The target was a type II toxin-antitoxin system toxin of the PemK/MazF family, from a Gammaproteobacteria bacterium.

Target sequence: MPLLYQPKPGSIVICDFRGYVAPEMVKTRPVVVLAKSPTHPQLLTVVPISTTQPVPALACHIQLTTSPIPGKVVTCWAKCDMVATVALSRLDRVKVGHRQYDVPTLNPAELTAIKAAVAAALGVP

Starting nanobody, numbered sequentially along the chain: EVQLQASGGGLVQPGGSLRLSCAASGIDVDEYDMSWYRQAPGKQREVVATIYIFGYTEYQDSVEGRFTISRDMAKNTVYLQMNSLKPEDTAVYFCNAEGYFGRDRDYWGQGTQVTVSS

Predicted complex (target, then binder):
Amino acid sequence: MPLLYQPKPGSIVICDFRGYVAPEMVKTRPVVVLAKSPTHPQLLTVVPISTTQPVPALACHIQLTTSPIPGKVVTCWAKCDMVATVALSRLDRVKVGHRQYDVPTLNPAELTAIKAAVAAALGVP
Amino acid sequence: EVQLQASGGGLVQPGGSLRLSCAASGIDVDEYDMSWYRQAPGKQREVVATIYIFGYTEYQDSVEGRFTISRDMAKNTVYLQMNSLKPEDTAVYFCNAEGYFGRDRDYWGQGTQVTVSS
Repeated sequence: MPLLYQPKPGSIVICDFRGYVAPEMVKTRPVVVLAKSPTHPQLLTVVPISTTQPVPALACHIQLTTSPIPGKVVTCWAKCDMVATVALSRLDRVKVGHRQYDVPTLNPAELTAIKAAVAAALGVP
Repeated sequence: EVQLQASGGGLVQPGGSLRLSCAASGIDVDEYDMSWYRQAPGKQREVVATIYIFGYTEYQDSVEGRFTISRDMAKNTVYLQMNSLKPEDTAVYFCNAEGYFGRDRDYWGQGTQVTVSS
């Protein structure tokens, strides 16, 4: 079910990247929300999540310590070099069980680490 | 065209094992929540195991510890390893891909019969 409001920074949601051009992200993927647009209520900045260990591992690939599934360990990585601005209409809640939907949230320290990795990928000291 | 081709069913004795396969084309299995359902005669179709887009798995209580769902992204295939089979596991098993965003429909494979009898 599509979201009605911008999720807060640190939210984990599902993003539909259809219409992008390969080798951009072009598939449905989990993402971490980094920021709401301060001026456009329909825009957000996100980072895709991979469920497959990146090879080669790069500094811009941050392994998540917060599980998107409550009470379970899930191994995944934020691909911080693939930061993108997307419309709210591309976002949906995570399905965490049969007919159960949620928007998990990273802890503040983890979100800070992801933002730092994005800044490094952009060449910002 | 999306196709989910389920296979690997058969007749097995109690305590035996089977491995079901669901080969997907037209979708990538890591974009969907992938499930195995089963339907016994006279019963409603029920979810048995799910592997979510994040790779987390969930099982019906009656099969937890005996069944394992997995996916192989290189082969674009989802498996159900069924161990310690019981007569109550007898059913037609169906592969399912559940999408997001309301616009994507669920996709269903053809059923494969699993029969557990002495």

All the structures and binding outcomes that follow came from computer prediction, and none was measured.

## Variant 1: D33Y

We began in CDR1, where the binder's D33 only grazed the target's K95. With tyrosine there, the nanobody was predicted to bind more tightly, and this became the working design. Y33 lay against K95 and hydrogen-bonded to its backbone. The longer side chain probably reached a strand that aspartate could not.

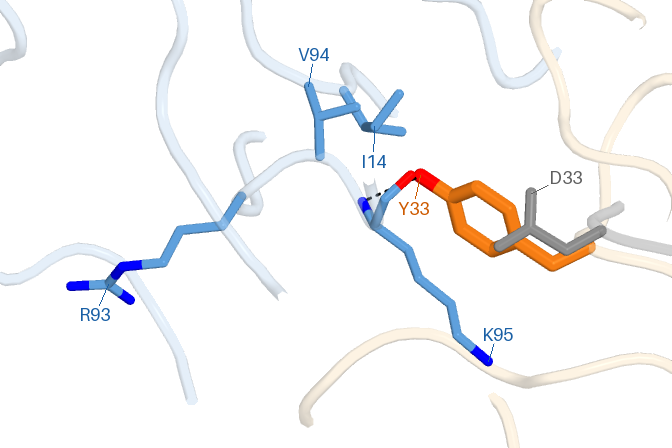
D33Y beside target I14, R93, V94 and K95, with the old side chain gray, the new one orange and target residues blue. The close-ups each come from a single predicted structure, whose polar contacts are dashed; some don't hold up in repeat predictions, and the text doesn't count them.

## Variant 2: Y33D, M34F

Next, Y33 gave way to aspartate again, while its neighbor M34, which had no stable contact with the target, became phenylalanine. The pair scored below the working design. D33 touched target K95 without the backbone hydrogen bond, and F34 found no steady partner. Losing the tyrosine was the likely cost, though F34 may have contributed.

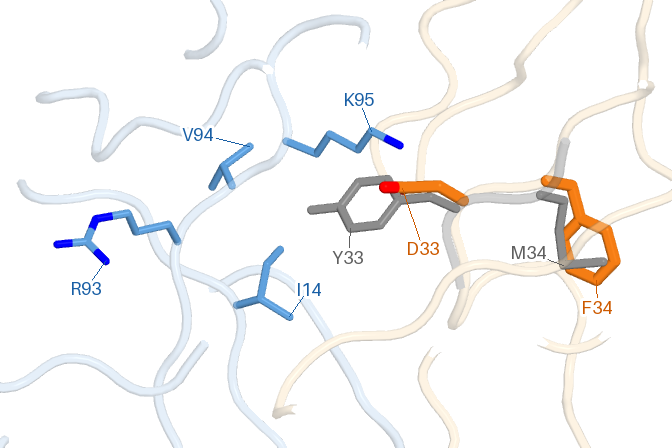
Y33D and M34F, with target I14, R93, V94 and K95.

## Variant 3: F101T, R103L

In CDR3, F101 rested on target M1, P2, L91 and D92, and R103 formed a salt bridge with target D16. Replacing them with threonine and leucine gave much weaker predicted binding. T101 merely brushed D92, and L103 hardly reached M1. The loop had given up both nonpolar bulk and a charge pair, and either could have mattered.

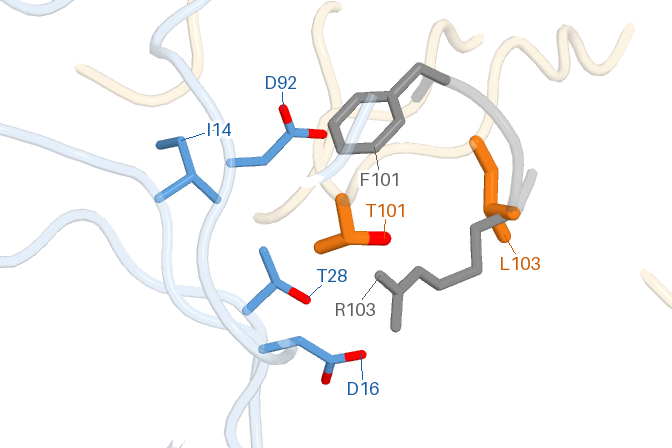
F101T and R103L near target I14, D16, T28 and D92, with the old binder laid onto the new pose.

## Variant 4: G55D

G55, in CDR2, made no lasting contact with the target. An aspartate there was predicted to bind more weakly. It did hydrogen-bond to target T51, but the binder's I53 lost target P30, and other nearby contacts shifted. Perhaps the loop needed glycine's backbone freedom more than another bond.

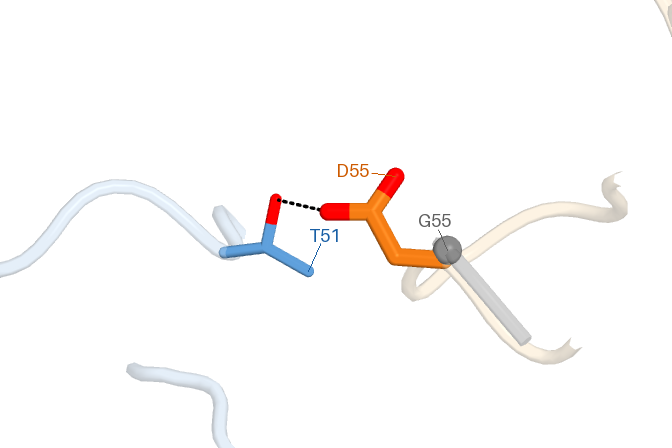
G55D with target T51.

## Variant 5: Y33F, E98D

Here Y33 shed its hydroxyl and CDR3's E98 was shortened by a carbon. Both had touched target K95, with E98 forming a salt bridge to it and a hydrogen bond to target Y101. This variant scored below the working design. Packing on K95 and the salt bridge survived, but the hydrogen bonds to the K95 backbone and Y101 did not. Their loss was a plausible cause, although the mutations could not be judged separately.

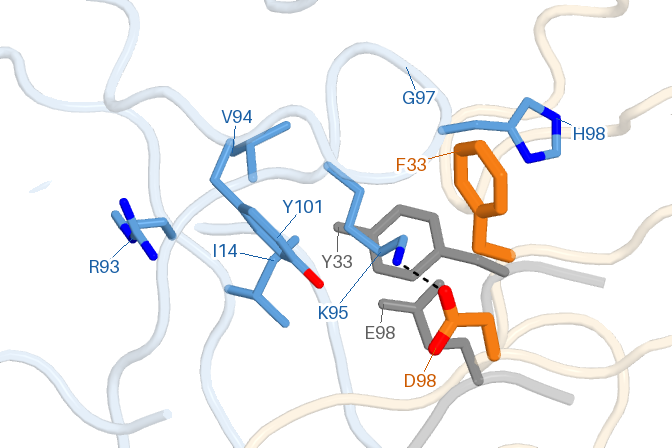
Y33F and E98D, with target residues including K95, G97, H98 and Y101.

## Variant 6: E58Q, F101M

CDR2's E58, hydrogen-bonded to the backbone of target H98, became glutamine, and F101, on target M1, P2, L91 and D92, became methionine. Predicted binding was tighter, so both were carried into the working design. Q58 kept the H98 bond without a charge. M101 settled against target I14, D16, T28 and D92, while the binder's G102 gained a backbone hydrogen bond to D92. Flexible methionine may have seated the loop better, but neither mutation was tested alone.

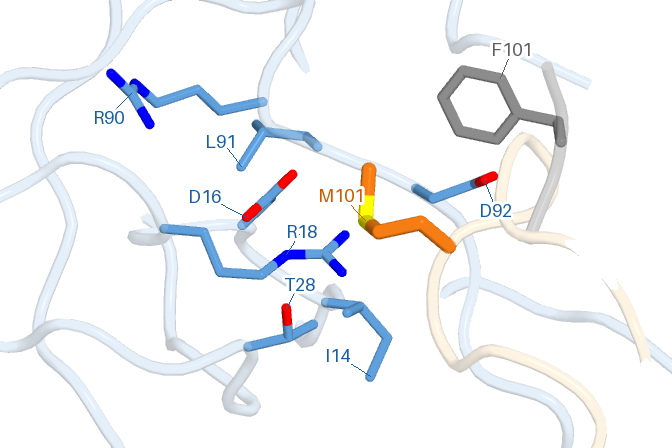
F101M among target I14, D16, R18, T28, R90, L91 and D92, with the old binder laid onto the new pose.

## Variant 7: E31D, Y100L

CDR1's E31 lay on target K27 and T28 and hydrogen-bonded to T28, which CDR3's Y100 also touched. With aspartate and leucine in their places, the variant scored above the working design and replaced it. D31 formed salt bridges with target K27 and R29, although the binder's D30 lost its own to R29. L100 reached target I14 as well as T28. A compact nonpolar side chain may have suited that spot, but the credit belonged to the pair.

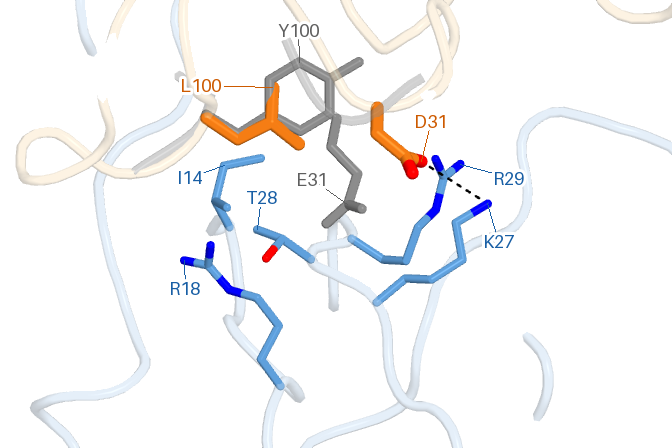
E31D and Y100L, with target I14, R18, K27, T28 and R29.

## Variant 8: M101L, G102P

M101 now sat on target D16, T28 and D92, and G102 bonded through its backbone to D92. We saw weaker predicted binding when they became leucine and proline. L101 touched I14, D16 and T28 but left D92, which P102 only skimmed. Proline lacks a backbone NH and restricts the loop, a possible explanation, though leucine could also have been responsible.

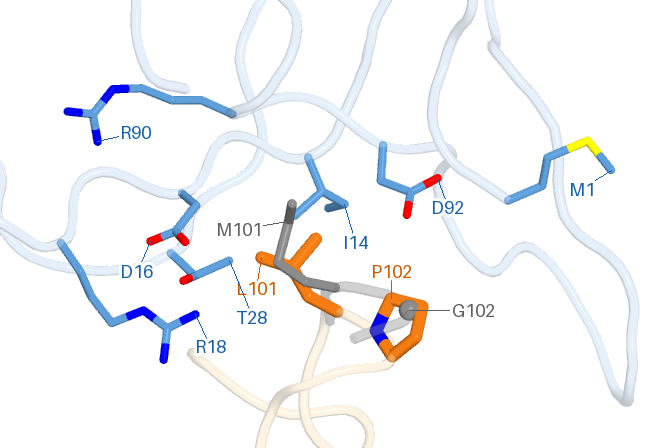
M101L and G102P, with target residues including I14, D16, T28 and D92.

## Variant 9: Y52T, F54L

Both aromatic residues here were in CDR2. Y52 ran along target K95, V96 and G97 and hydrogen-bonded to the H98 backbone, while F54 filled a nonpolar patch of target I12, P30, I49, P68, I69 and V74. The threonine and leucine version scored far below the working design. T52 scarcely met K95, and L54 retained only I12 and P30. The smaller side chains apparently left too much surface uncovered.

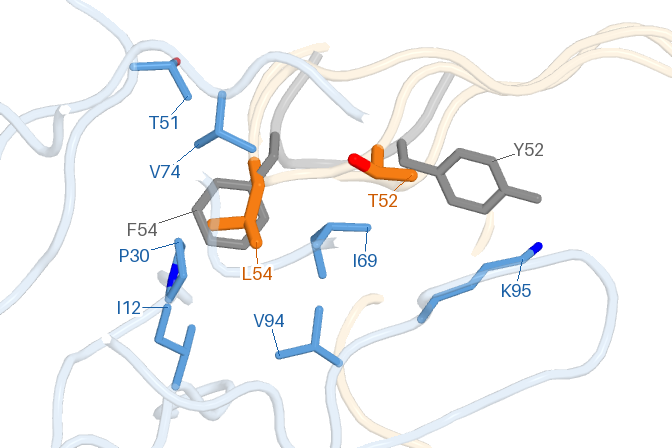
Y52T and F54L, with target I12, P30, T51, I69, V74, V94 and K95.

## Variant 10: Y33F

This time Y33, still lying on target K95 and bonded to its backbone, became phenylalanine with no accompanying mutation. The variant was predicted to bind much more weakly. F33 touched target K95 and G97, but the hydrogen bond vanished, as did that from the binder's Y52 to target H98. Since only a hydroxyl had been removed, that group probably anchored the nanobody to this strand.

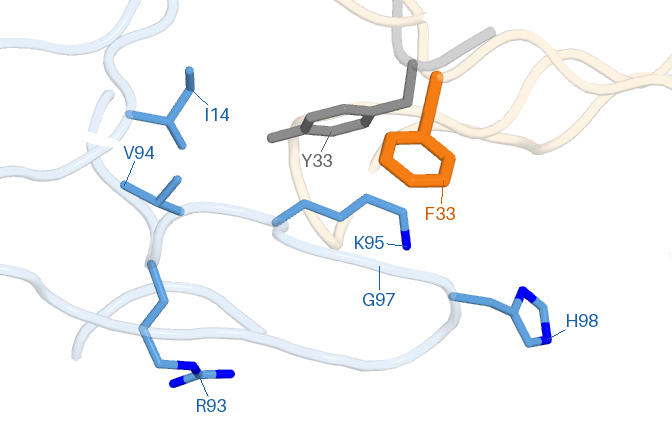
Y33F, with target I14, R93, V94, K95, G97 and H98.

## Variant 11: Y52F

The same substitution was made at Y52, which covered target K95 to G97 and bonded to the H98 backbone. It scored about level with the working design, which stayed as it was. F52 preserved the packing without the hydrogen bond. At this position the ring seemed to do the work.

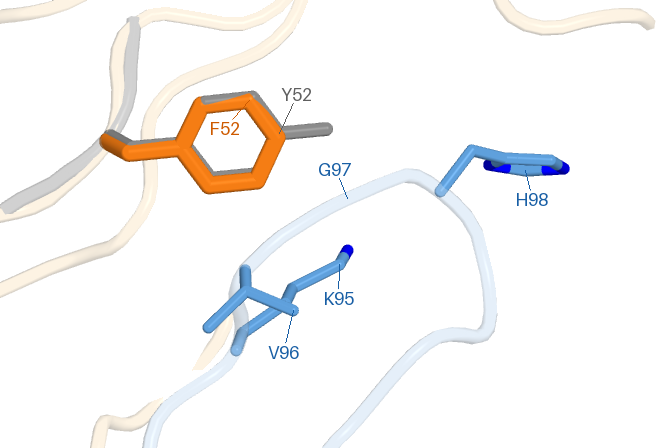
Y52F along target K95, V96, G97 and H98.

## Variant 12: D31E, Y33R

D31, salt-bridged to target K27 and R29, returned to glutamate, and Y33, on target K95, became arginine. Predicted binding was far weaker. The complex could not be modelled with confidence, so there were no contacts to interpret. Glutamate had been tolerated earlier, casting suspicion on arginine, which would have put a positive charge beside a lysine.

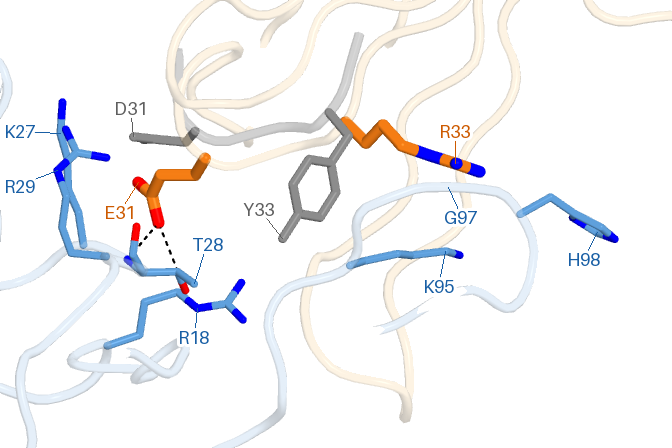
D31E and Y33R, with target residues including K27, R29 and K95.

## Variant 13: Y33V

Valine was then tried in place of Y33 and its contacts with target K95. It scored far below the working design. V33 hardly touched K95, and elsewhere the binder's F54 lost target I12 and Q58 lost its bond to target H98. Valine evidently offered neither the reach nor the hydroxyl.

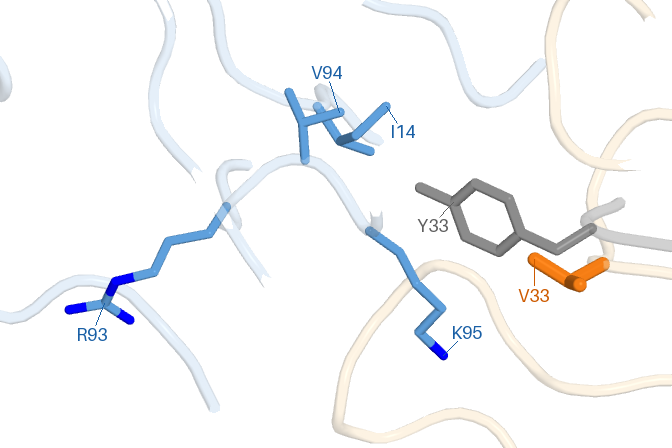
Y33V, with target I14, R93, V94 and K95.

## Variant 14: D30A, D31Q

CDR1's D30 made a backbone hydrogen bond to target R29, and D31 paired with target K27 and R29. Changing them to alanine and glutamine left predicted binding about the same, and the mutations were not kept. A30 had no stable contact, and Q31 simply leaned on K27. The salt bridges thus looked dispensable, perhaps because water competes well for such charges.

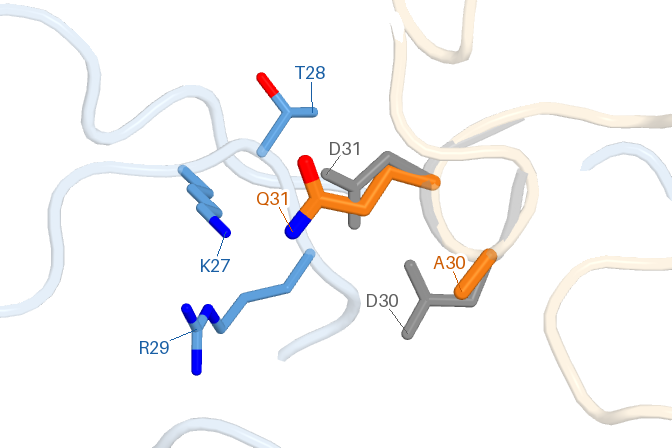
D30A and D31Q, with target K27, T28 and R29.

## Variant 15: L100I, M101L

L100, on target I14 and T28, became isoleucine, and M101, on target D16, T28 and D92, became leucine. The result was predicted to bind much more weakly. I100 kept the same partners, while L101 again lost D92. Branched side chains may have fitted poorly, but such small contact changes did not explain so large a drop.

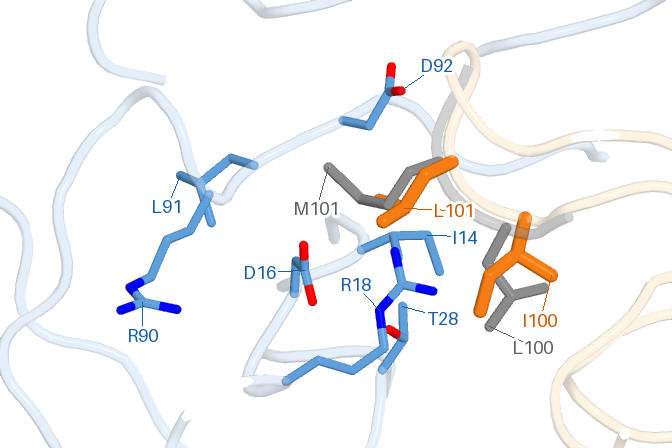
L100I and M101L, with target residues including I14, D16, T28 and D92.

## What the target favored

The best design overall was variant 7, carrying E31D, D33Y, E58Q, Y100L and F101M. It scored far above the starting nanobody, with a confidently predicted interface.

Its sequence: EVQLQASGGGLVQPGGSLRLSCAASGIDVDDYYMSWYRQAPGKQREVVATIYIFGYTQYQDSVEGRFTISRDMAKNTVYLQMNSLKPEDTAVYFCNAEGLMGRDRDYWGQGTQVTVSS

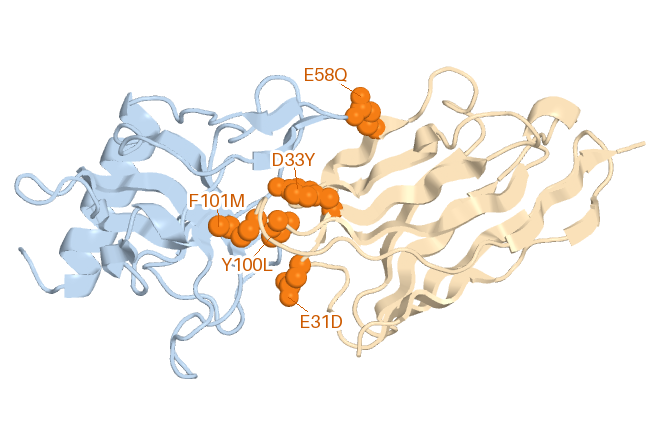
The final complex, with the target pale blue, the binder pale orange and side chains that differ from the start shown as orange spheres.

The predictions favored, most clearly, tyrosine at binder position 33, reaching the backbone of target K95. Phenylalanine, valine and aspartate all fell short. In CDR2 they favored a ring at 52 along target K95 to G97, with the hydroxyl optional, phenylalanine at 54 in the nonpolar patch around target I12, P30 and V74, and glycine at 55. Glutamine served at 58, beside target H98.

In CDR3, where the evidence came from paired mutations, they favored E98 against target K95 and Y101, L100 on target I14 and T28, flexible M101 and G102 beside target D92, and R103 paired with target D16. The acidic residues at binder positions 30 and 31 appeared optional. The changes to avoid were replacing Y33, shrinking the CDR2 aromatics together, and putting branched residues or proline at the tip of CDR3.